Designing a minibinder against a gp53-like tail fiber domain

This site asks a binder to cover exposed strands and loops where hydrophobic side chains and bare peptide groups lie among arginines and an aspartate. The nonpolar surface has to be buried without stranding the polar groups beside it. The target is the putative tail fiber protein gp53-like C-terminal domain-containing protein from Acetobacteraceae, and the binder is a 94-residue minibinder. Every structure and outcome here reflects a prediction model's reading of the interface, not an experiment.

Target sequence: MQRIQDPTAVSTIPPVPTLTGPVGYFTGGNPSGGIPATRVRAWWLNMLMQELVGIVEAAGITPSAAGDQVLTACRAMFGGTGRLDGNGYMRLPGGVILQWGLAVSTGANTGVVFPTGFPTRSTSIVITEQNAVGWETTPKPTIYGASSQDRFGFQCRSVRISASGIPSYESGLGFNWMAIGY

Starting binder: GLKEKAKKLVDDAFEFLYNYFKKKDDSDNKNSIYSKMSLEEALKYAANNLKEGLEEFGISKKLAKETAKAALELAAKEFGKITKELIEKVIKEL

Backbone model:
Amino acid sequence: MQRIQDPTAVSTIPPVPTLTGPVGYFTGGNPSGGIPATRVRAWWLNMLMQELVGIVEAAGITPSAAGDQVLTACRAMFGGTGRLDGNGYMRLPGGVILQWGLAVSTGANTGVVFPTGFPTRSTSIVITEQNAVGWETTPKPTIYGASSQDRFGFQCRSVRISASGIPSYESGLGFNWMAIGY
Amino acid sequence: GLKEKAKKLVDDAFEFLYNYFKKKDDSDNKNSIYSKMSLEEALKYAANNLKEGLEEFGISKKLAKETAKAALELAAKEFGKITKELIEKVIKEL
């Protein structure tokens, strides 16, 4: 979507004239019944053009005669982009990023690298046991926490509690994580 | 605009690599995200994030890949521990 290009086009948008009549919808009228069709005015076309070109320009796209630029702009700004994988991310409207993955503990502390870097910071991280099996018969839940987060990752803290209440700091514990940030 | 977003993505790639080289051997952070990465893994991470970020802003796959290669070549000059052979390997697998 570009601005009009014609030998009759002006370089400065003309002022909106004094507006008269009701706000409503276009009609084809009824010429045989003496009802004229609604007139298309230059100020109204300029308003429509500016609204659509403004979307294209807001996405950082140079306006052209291409018929898909508004759609491309909407997809770039609002449609969500990312990596749909086991360790992946999605960019949300407003510059928020949602990230997720799974990892395996290496002891009390496990470094997790985000699939993509947050532009500014991570804010919240949620961690759960990936394979919570047999807890009903031989309870050995794992408690997870996040620490030392930055734009590129965090430390997953983990401790397994035995049926006797004894803590251990094991490797090989699978955990799922989610992070939100900007 | 697009130029500012691309600059931010390049700057982010350099910040990651700077952190990697500064922190990968830090004995106080032996479990840090940097200490467990090989140089190849760190370069892949930086290059892939830059390439993906550029593509998400509408840069062609070819240009995004070329920009990632140029950024790694500049990183080699800045950090001094990155060979041309390793850059070619990372970019080929990107």

Helix 1 of the binder sets D12 and E15 against target R151, F16 against target F152, and K8 against target P119. The following loop lays I33 across the target's strands. From helix 2, Y45 and N49 meet the target stretch from V113 to T116, while E52 and E56 reach target R83, Y89 and R91. Of the residues discussed, all those numbered 60 or higher are the target's and the rest are the binder's. Each mutant is made from, and compared with, the best design so far, called the template.

1. Y34I and E52D alter a loop tyrosine that hydrogen-bonds to target D150 and a helix 2 glutamate that forms a salt bridge with R83 and a hydrogen bond with Y89. The mutant ranks far worse and has no reliable placement on the target. Isoleucine lacks the hydroxyl, and aspartate may be too short to reach its partners, so either change could be responsible.

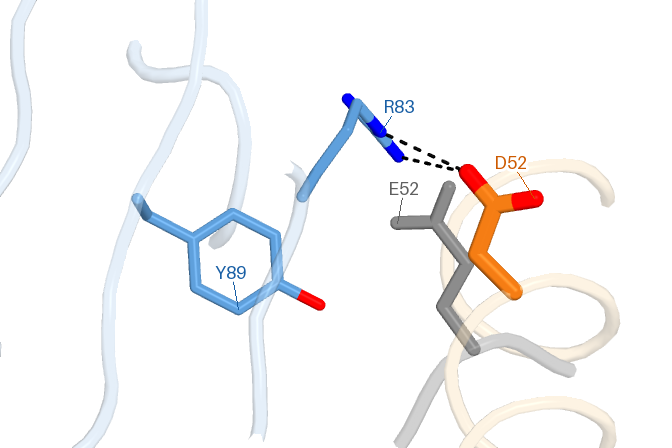
E52D beside target R83 and Y89, with the old side chain gray, the new one orange and target residues blue. Throughout, dashed lines are the polar contacts of just the one model drawn; the text goes by what most predictions agree on, which may be fewer bonds.

2. E15K replaces the helix 1 glutamate that pairs with target R151 and lies against F152, while E52P replaces the partner of R83 and Y89. This is a far poorer predicted binder, with no dependable bound structure. Lysine probably repels R151, and proline both removes a carboxylate and tends to disrupt a helix, but the effects cannot be separated.

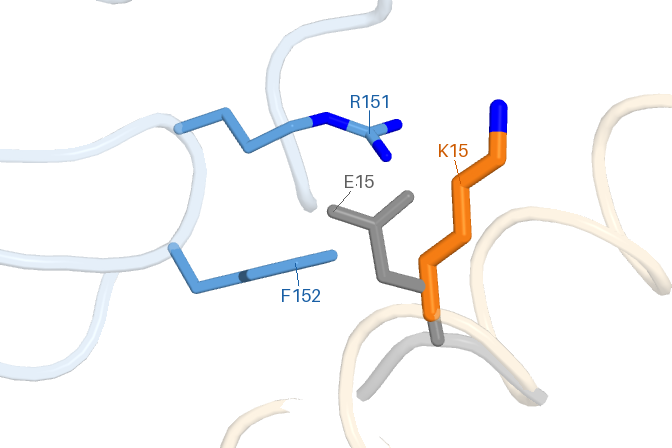
E15K with target R151 and F152.

3. N31D changes a loop residue that rests on target N109 and makes a backbone hydrogen bond to Q155. It comes with L50I, at a helix 2 position with no persistent target contact. The pair is predicted to improve binding and becomes the template. D31 keeps the asparagine's contacts and I50 stays out of the interface, while neighboring N49 trades its packing against T116 for a hydrogen bond to the G117 backbone. A small adjustment of helix 2 is plausible, though neither change can be credited alone.

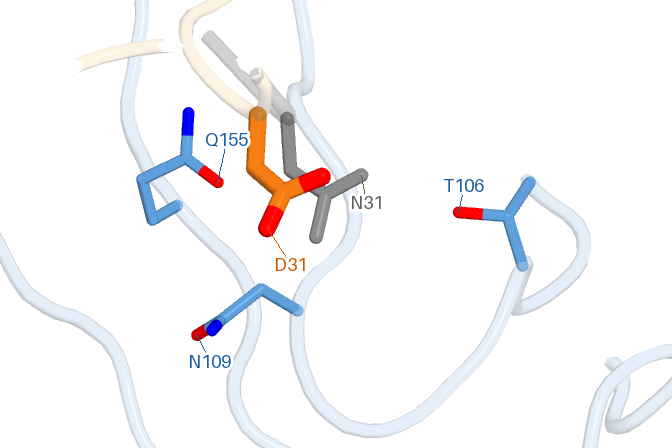
N31D with target T106, N109 and Q155.

4. E56S shortens a helix 2 glutamate that, in this template, lies against target T81 and R91, hydrogen-bonding to the first and forming a salt bridge with the second. The mutant is superior by the score, and the change is carried forward. Serine still touches both residues but makes neither polar interaction, so the contacts do not explain the gain. Perhaps an exposed salt bridge here fails to repay the cost of ordering and partly desolvating a long side chain.

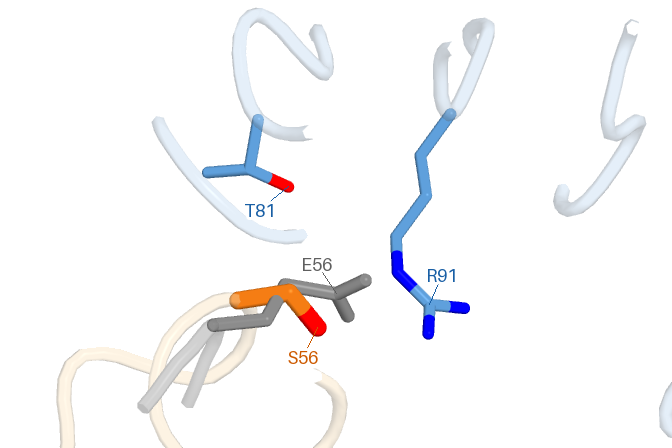
E56S with target T81 and R91.

5. F16L changes the helix 1 ring that sits on target F152, and N48H and F57V change helix 2 residues that only graze R83 and T72, respectively. Together they rank worse. L16 still meets F152, H48 remains marginal, and V57 brushes A76. New packing appears elsewhere, including Y45 against T116, without compensating. The smaller side chains at 16 and 57 may fill space less well, at the interface or within the binder.

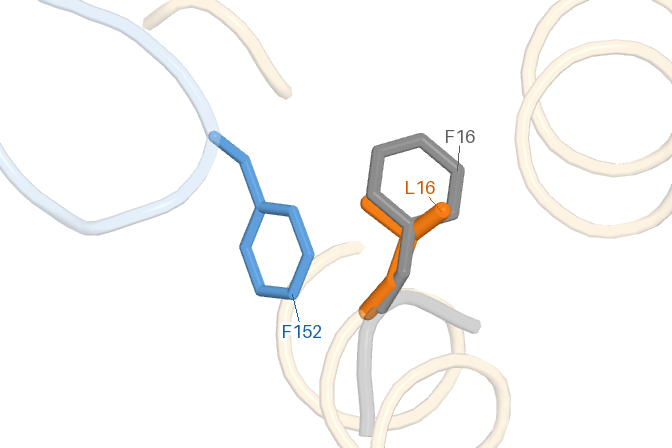
F16L with target F152.

6. E15A truncates the glutamate that engages target R151 and F152. Alongside it, Y34F alters a residue now only skimming D150 and F152, and F57M one skimming T72. The combination is predicted to impair binding severely. All three new side chains make only slight contact, and I33 shifts its packing from V112 to F154 while S56 leaves R91. The lost salt bridge to R151 is a reasonable suspect, consistent with mutant 2, although neither mutant isolates it.

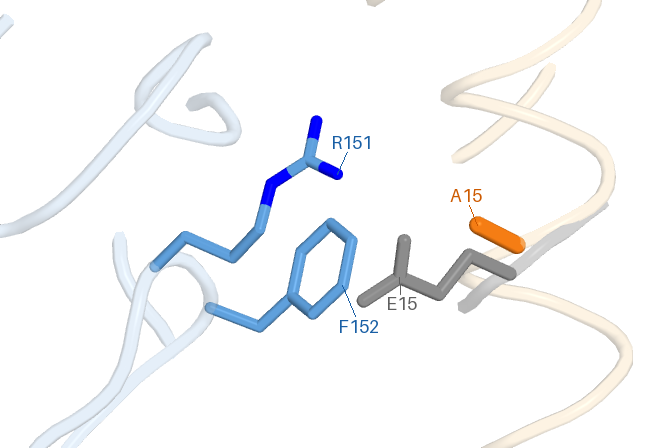
E15A with target R151 and F152.

7. I33K puts a charge on the loop residue that covers target G111, V112, V113, F152 and G153. The ranking is essentially unchanged, and the template stays. Lysine covers the same residues, presumably with its methylene groups, and its amine forms a salt bridge with D150. The new ion pair may roughly offset the cost of drawing a charge out of water.

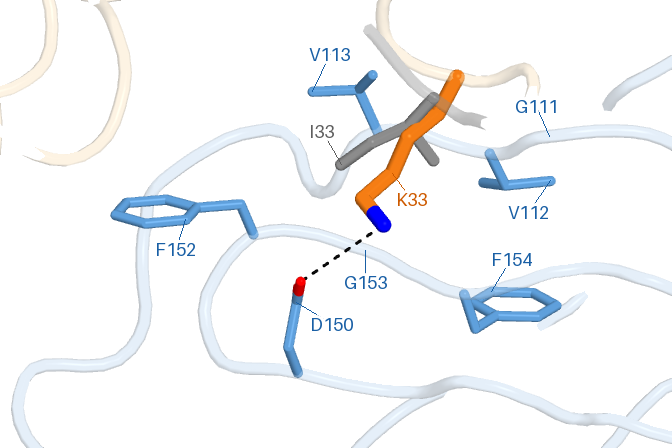
I33K with target G111 to V113, D150 and F152 to F154.

8. Y45A removes the helix 2 ring that lies on target V113 and F114 and hydrogen-bonds to the backbone of F114 and G117. N48D and the loop change G58Y affect fringe positions near R83 and T72. The mutant is far inferior by the score, and its position on the target is uncertain. Alanine can supply neither the tyrosine's surface nor its hydroxyl, which seems the likeliest cause, though replacing a loop glycine could also strain the binder.

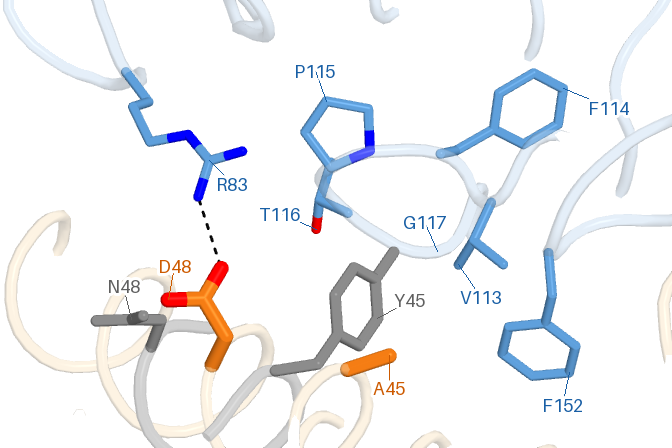
Y45A and N48D with target R83, V113 to G117 and F152.

9. K8M and F16D replace the helix 1 residues that contact target P119 and F152, and N49R replaces the asparagine hydrogen-bonded to T116 and the G117 backbone. Predicted binding is much poorer, and no trustworthy complex emerges. Each change has a possible cost: methionine cannot make lysine's hydrogen bond, aspartate puts a charge against an aromatic ring, and arginine brings bulk and positive charge near R151.

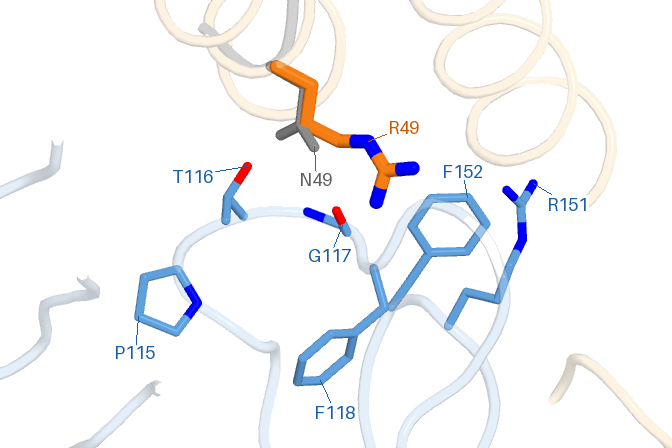
N49R, overlaid on the template's pose, with target P115 to F118, R151 and F152.

10. D12E lengthens a helix 1 salt-bridge partner of target R151, and I33Y places a ring on the strand patch around V113 and F152. This mutant ranks far worse. E12 keeps the salt bridge and now touches P119, while K8 loses its hold on that proline. Y33 retains the patch and adds a hydrogen bond to D150. The longer acid may displace K8, or the ring may fit the patch poorly.

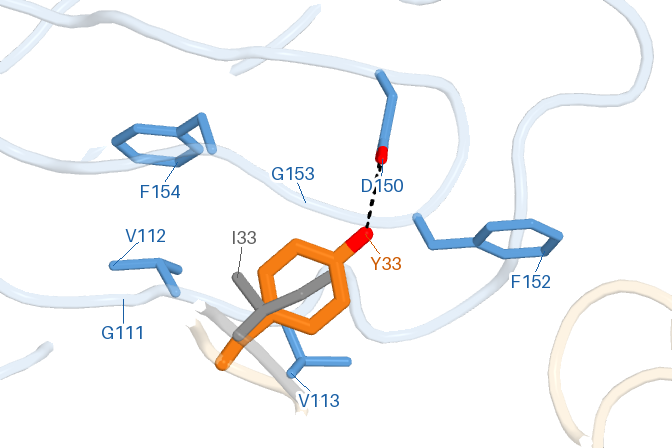
I33Y with target G111 to V113, D150 and F152 to F154.

11. I33W alone replaces the isoleucine spanning target G111 to V113, F152 and G153. The result is a far poorer predicted binder. Tryptophan nevertheless keeps all those contacts, and both touches and hydrogen-bonds to D150, so no missing contact accounts for the drop. Taken with the tyrosine mutant, it suggests that a rigid ring is harder to seat here than an aliphatic chain.

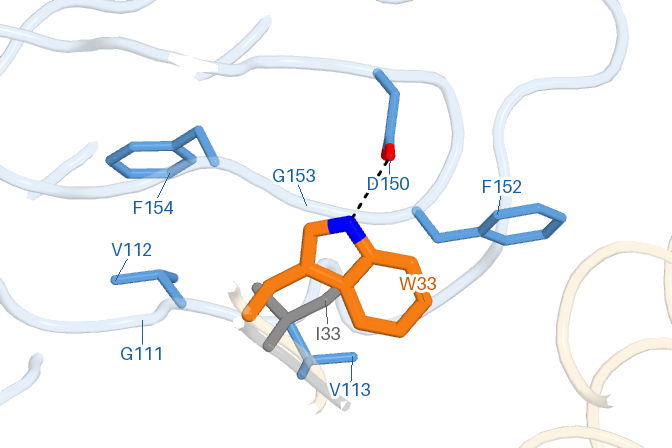
I33W with target G111 to V113, D150 and F152 to F154.

12. G1E and M37F change loop residues in glancing contact with target G60 and V113, and E52F replaces the glutamate bound to R83 and Y89. By the score the mutant is greatly inferior, and no binding mode can be assigned with confidence. Phenylalanine cannot form the salt bridge to R83. Aspartate, proline and phenylalanine at 52 have each accompanied a large decline, which points to the glutamate, although other changes were always present.

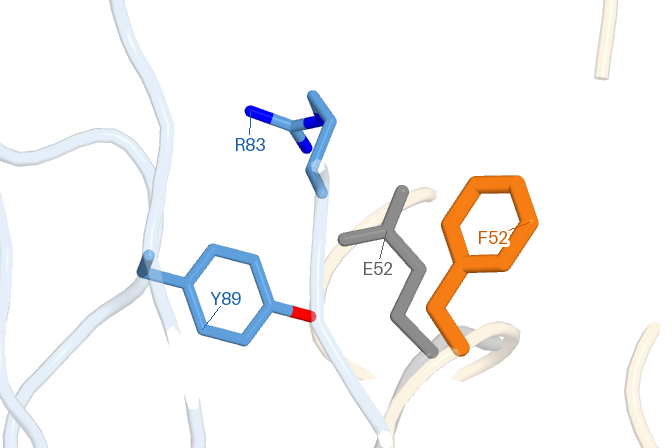
E52F, overlaid on the template's pose, with target R83 and Y89.

13. S32N alters a loop serine that brushes target Q155, I33K again replaces the isoleucine on the strand patch, and N49I removes the amide bonded to T116 and G117. The mutant ranks better and becomes the template. K33 covers the patch, pairs with D150 and makes a backbone hydrogen bond to Q155, whereas N32 and I49 touch the target only lightly. Y45 spreads onto P115 and T116 and gains a hydrogen bond to the T116 backbone, though K8 packs less closely against P119. Because I33K alone was neutral, the gain probably needs at least one of its companions, perhaps to settle the loop or let Y45 sit closer.

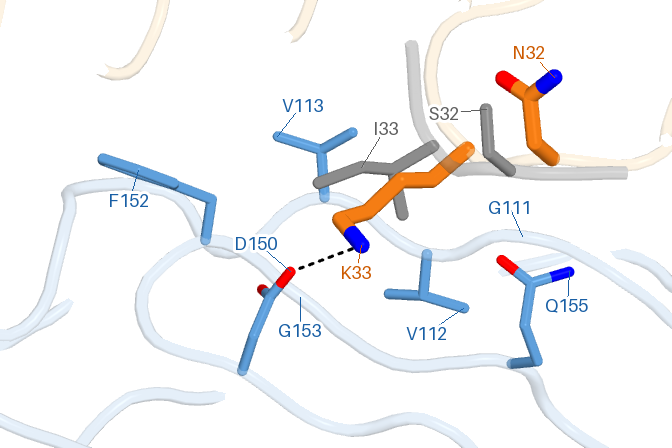
I33K and S32N with target G111 to V113, D150, F152, G153 and Q155.

14. S27E adds a charge at a loop position with no lasting target contact. Predicted binding is about the same, so the template is retained. The glutamate finds no partner on the target either, and probably faces solvent.

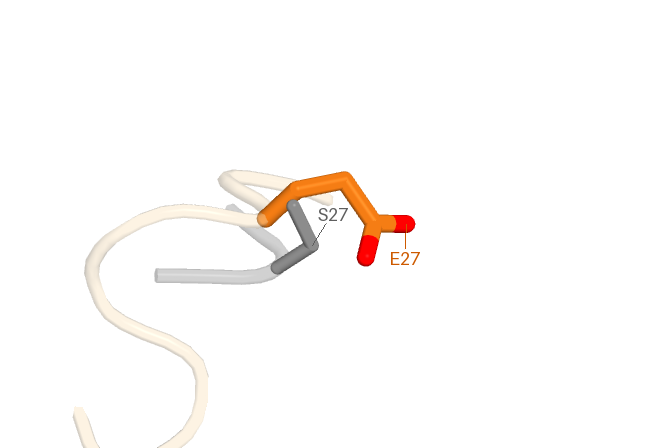
S27E, with no target residue near enough to draw.

15. K33H replaces the lysine that covers the strands and pairs with target D150, and Y45Q replaces the tyrosine running along V113 to G117. These changes are predicted to impair binding. H33 hydrogen-bonds to D150 and reaches F154, but loses V113, F152, Q155 and the salt bridge. Q45 keeps only the hydrogen bond to the F114 backbone. Thinner coverage at both positions probably contributes.

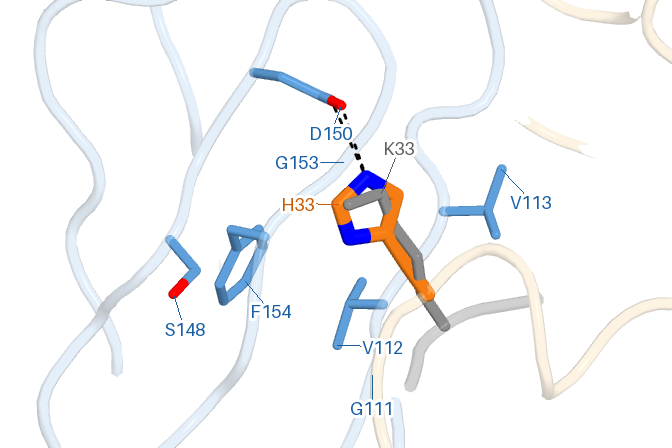
K33H with target G111 to V113, S148, D150, G153 and F154.

16. K23Q in helix 1, with S27E and I59V in loops, changes residues that do not consistently reach the target. The mutant ranks level with the template and is not kept. The new side chains also stay clear of the interface, which likely explains the indifference, and added packing of M37 against target V113 brings no evident benefit.

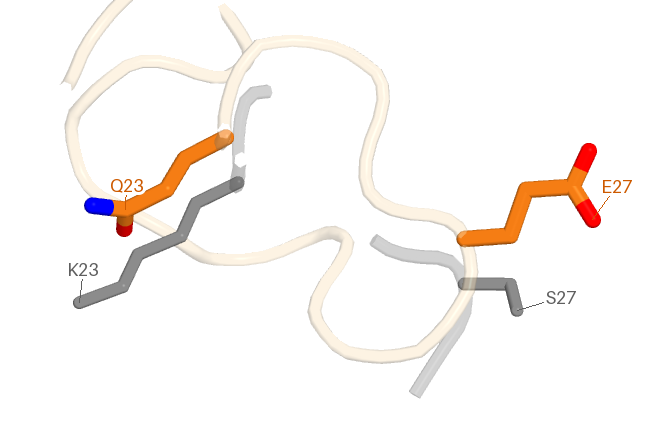
K23Q and S27E, with no target residue near enough to draw.

The best design overall is mutant 13, carrying N31D, S32N, I33K, N49I, L50I and E56S. It ranks far better than the starting binder, and its interface is predicted with confidence.

Final binder: GLKEKAKKLVDDAFEFLYNYFKKKDDSDNKDNKYSKMSLEEALKYAANIIKEGLESFGISKKLAKETAKAALELAAKEFGKITKELIEKVIKEL

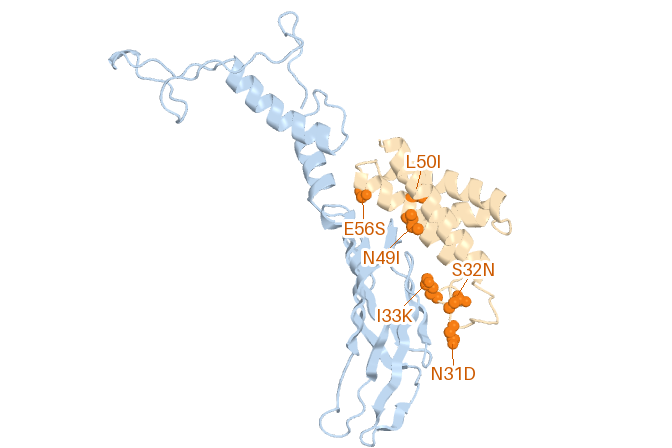
The final complex, with the target pale blue, the binder pale orange and side chains that differ from the start as orange spheres.

The predictions favor a binder that combines packing and polar contact in the same side chains. At 45 that means tyrosine, lying along target V113 to T116 and hydrogen-bonding to the exposed backbone. At 33 it means an aliphatic chain over the strands, either isoleucine or a lysine that also reaches target D150, with the loop backbone bonded to Q155. Around these, the favored designs keep D12 and E15 against target R151, F16 against F152, K8 at P119, and E52 with R83 and Y89. Support for these flanking residues, and for Y45, comes from combined changes.

Not every polar contact needs preserving: serine is preferred to a salt-bridging glutamate at 56, and the best design has isoleucine at 49. The predictions argue against rings at 33, smaller side chains at 45 or 16, and giving up the glutamates at 15 and 52.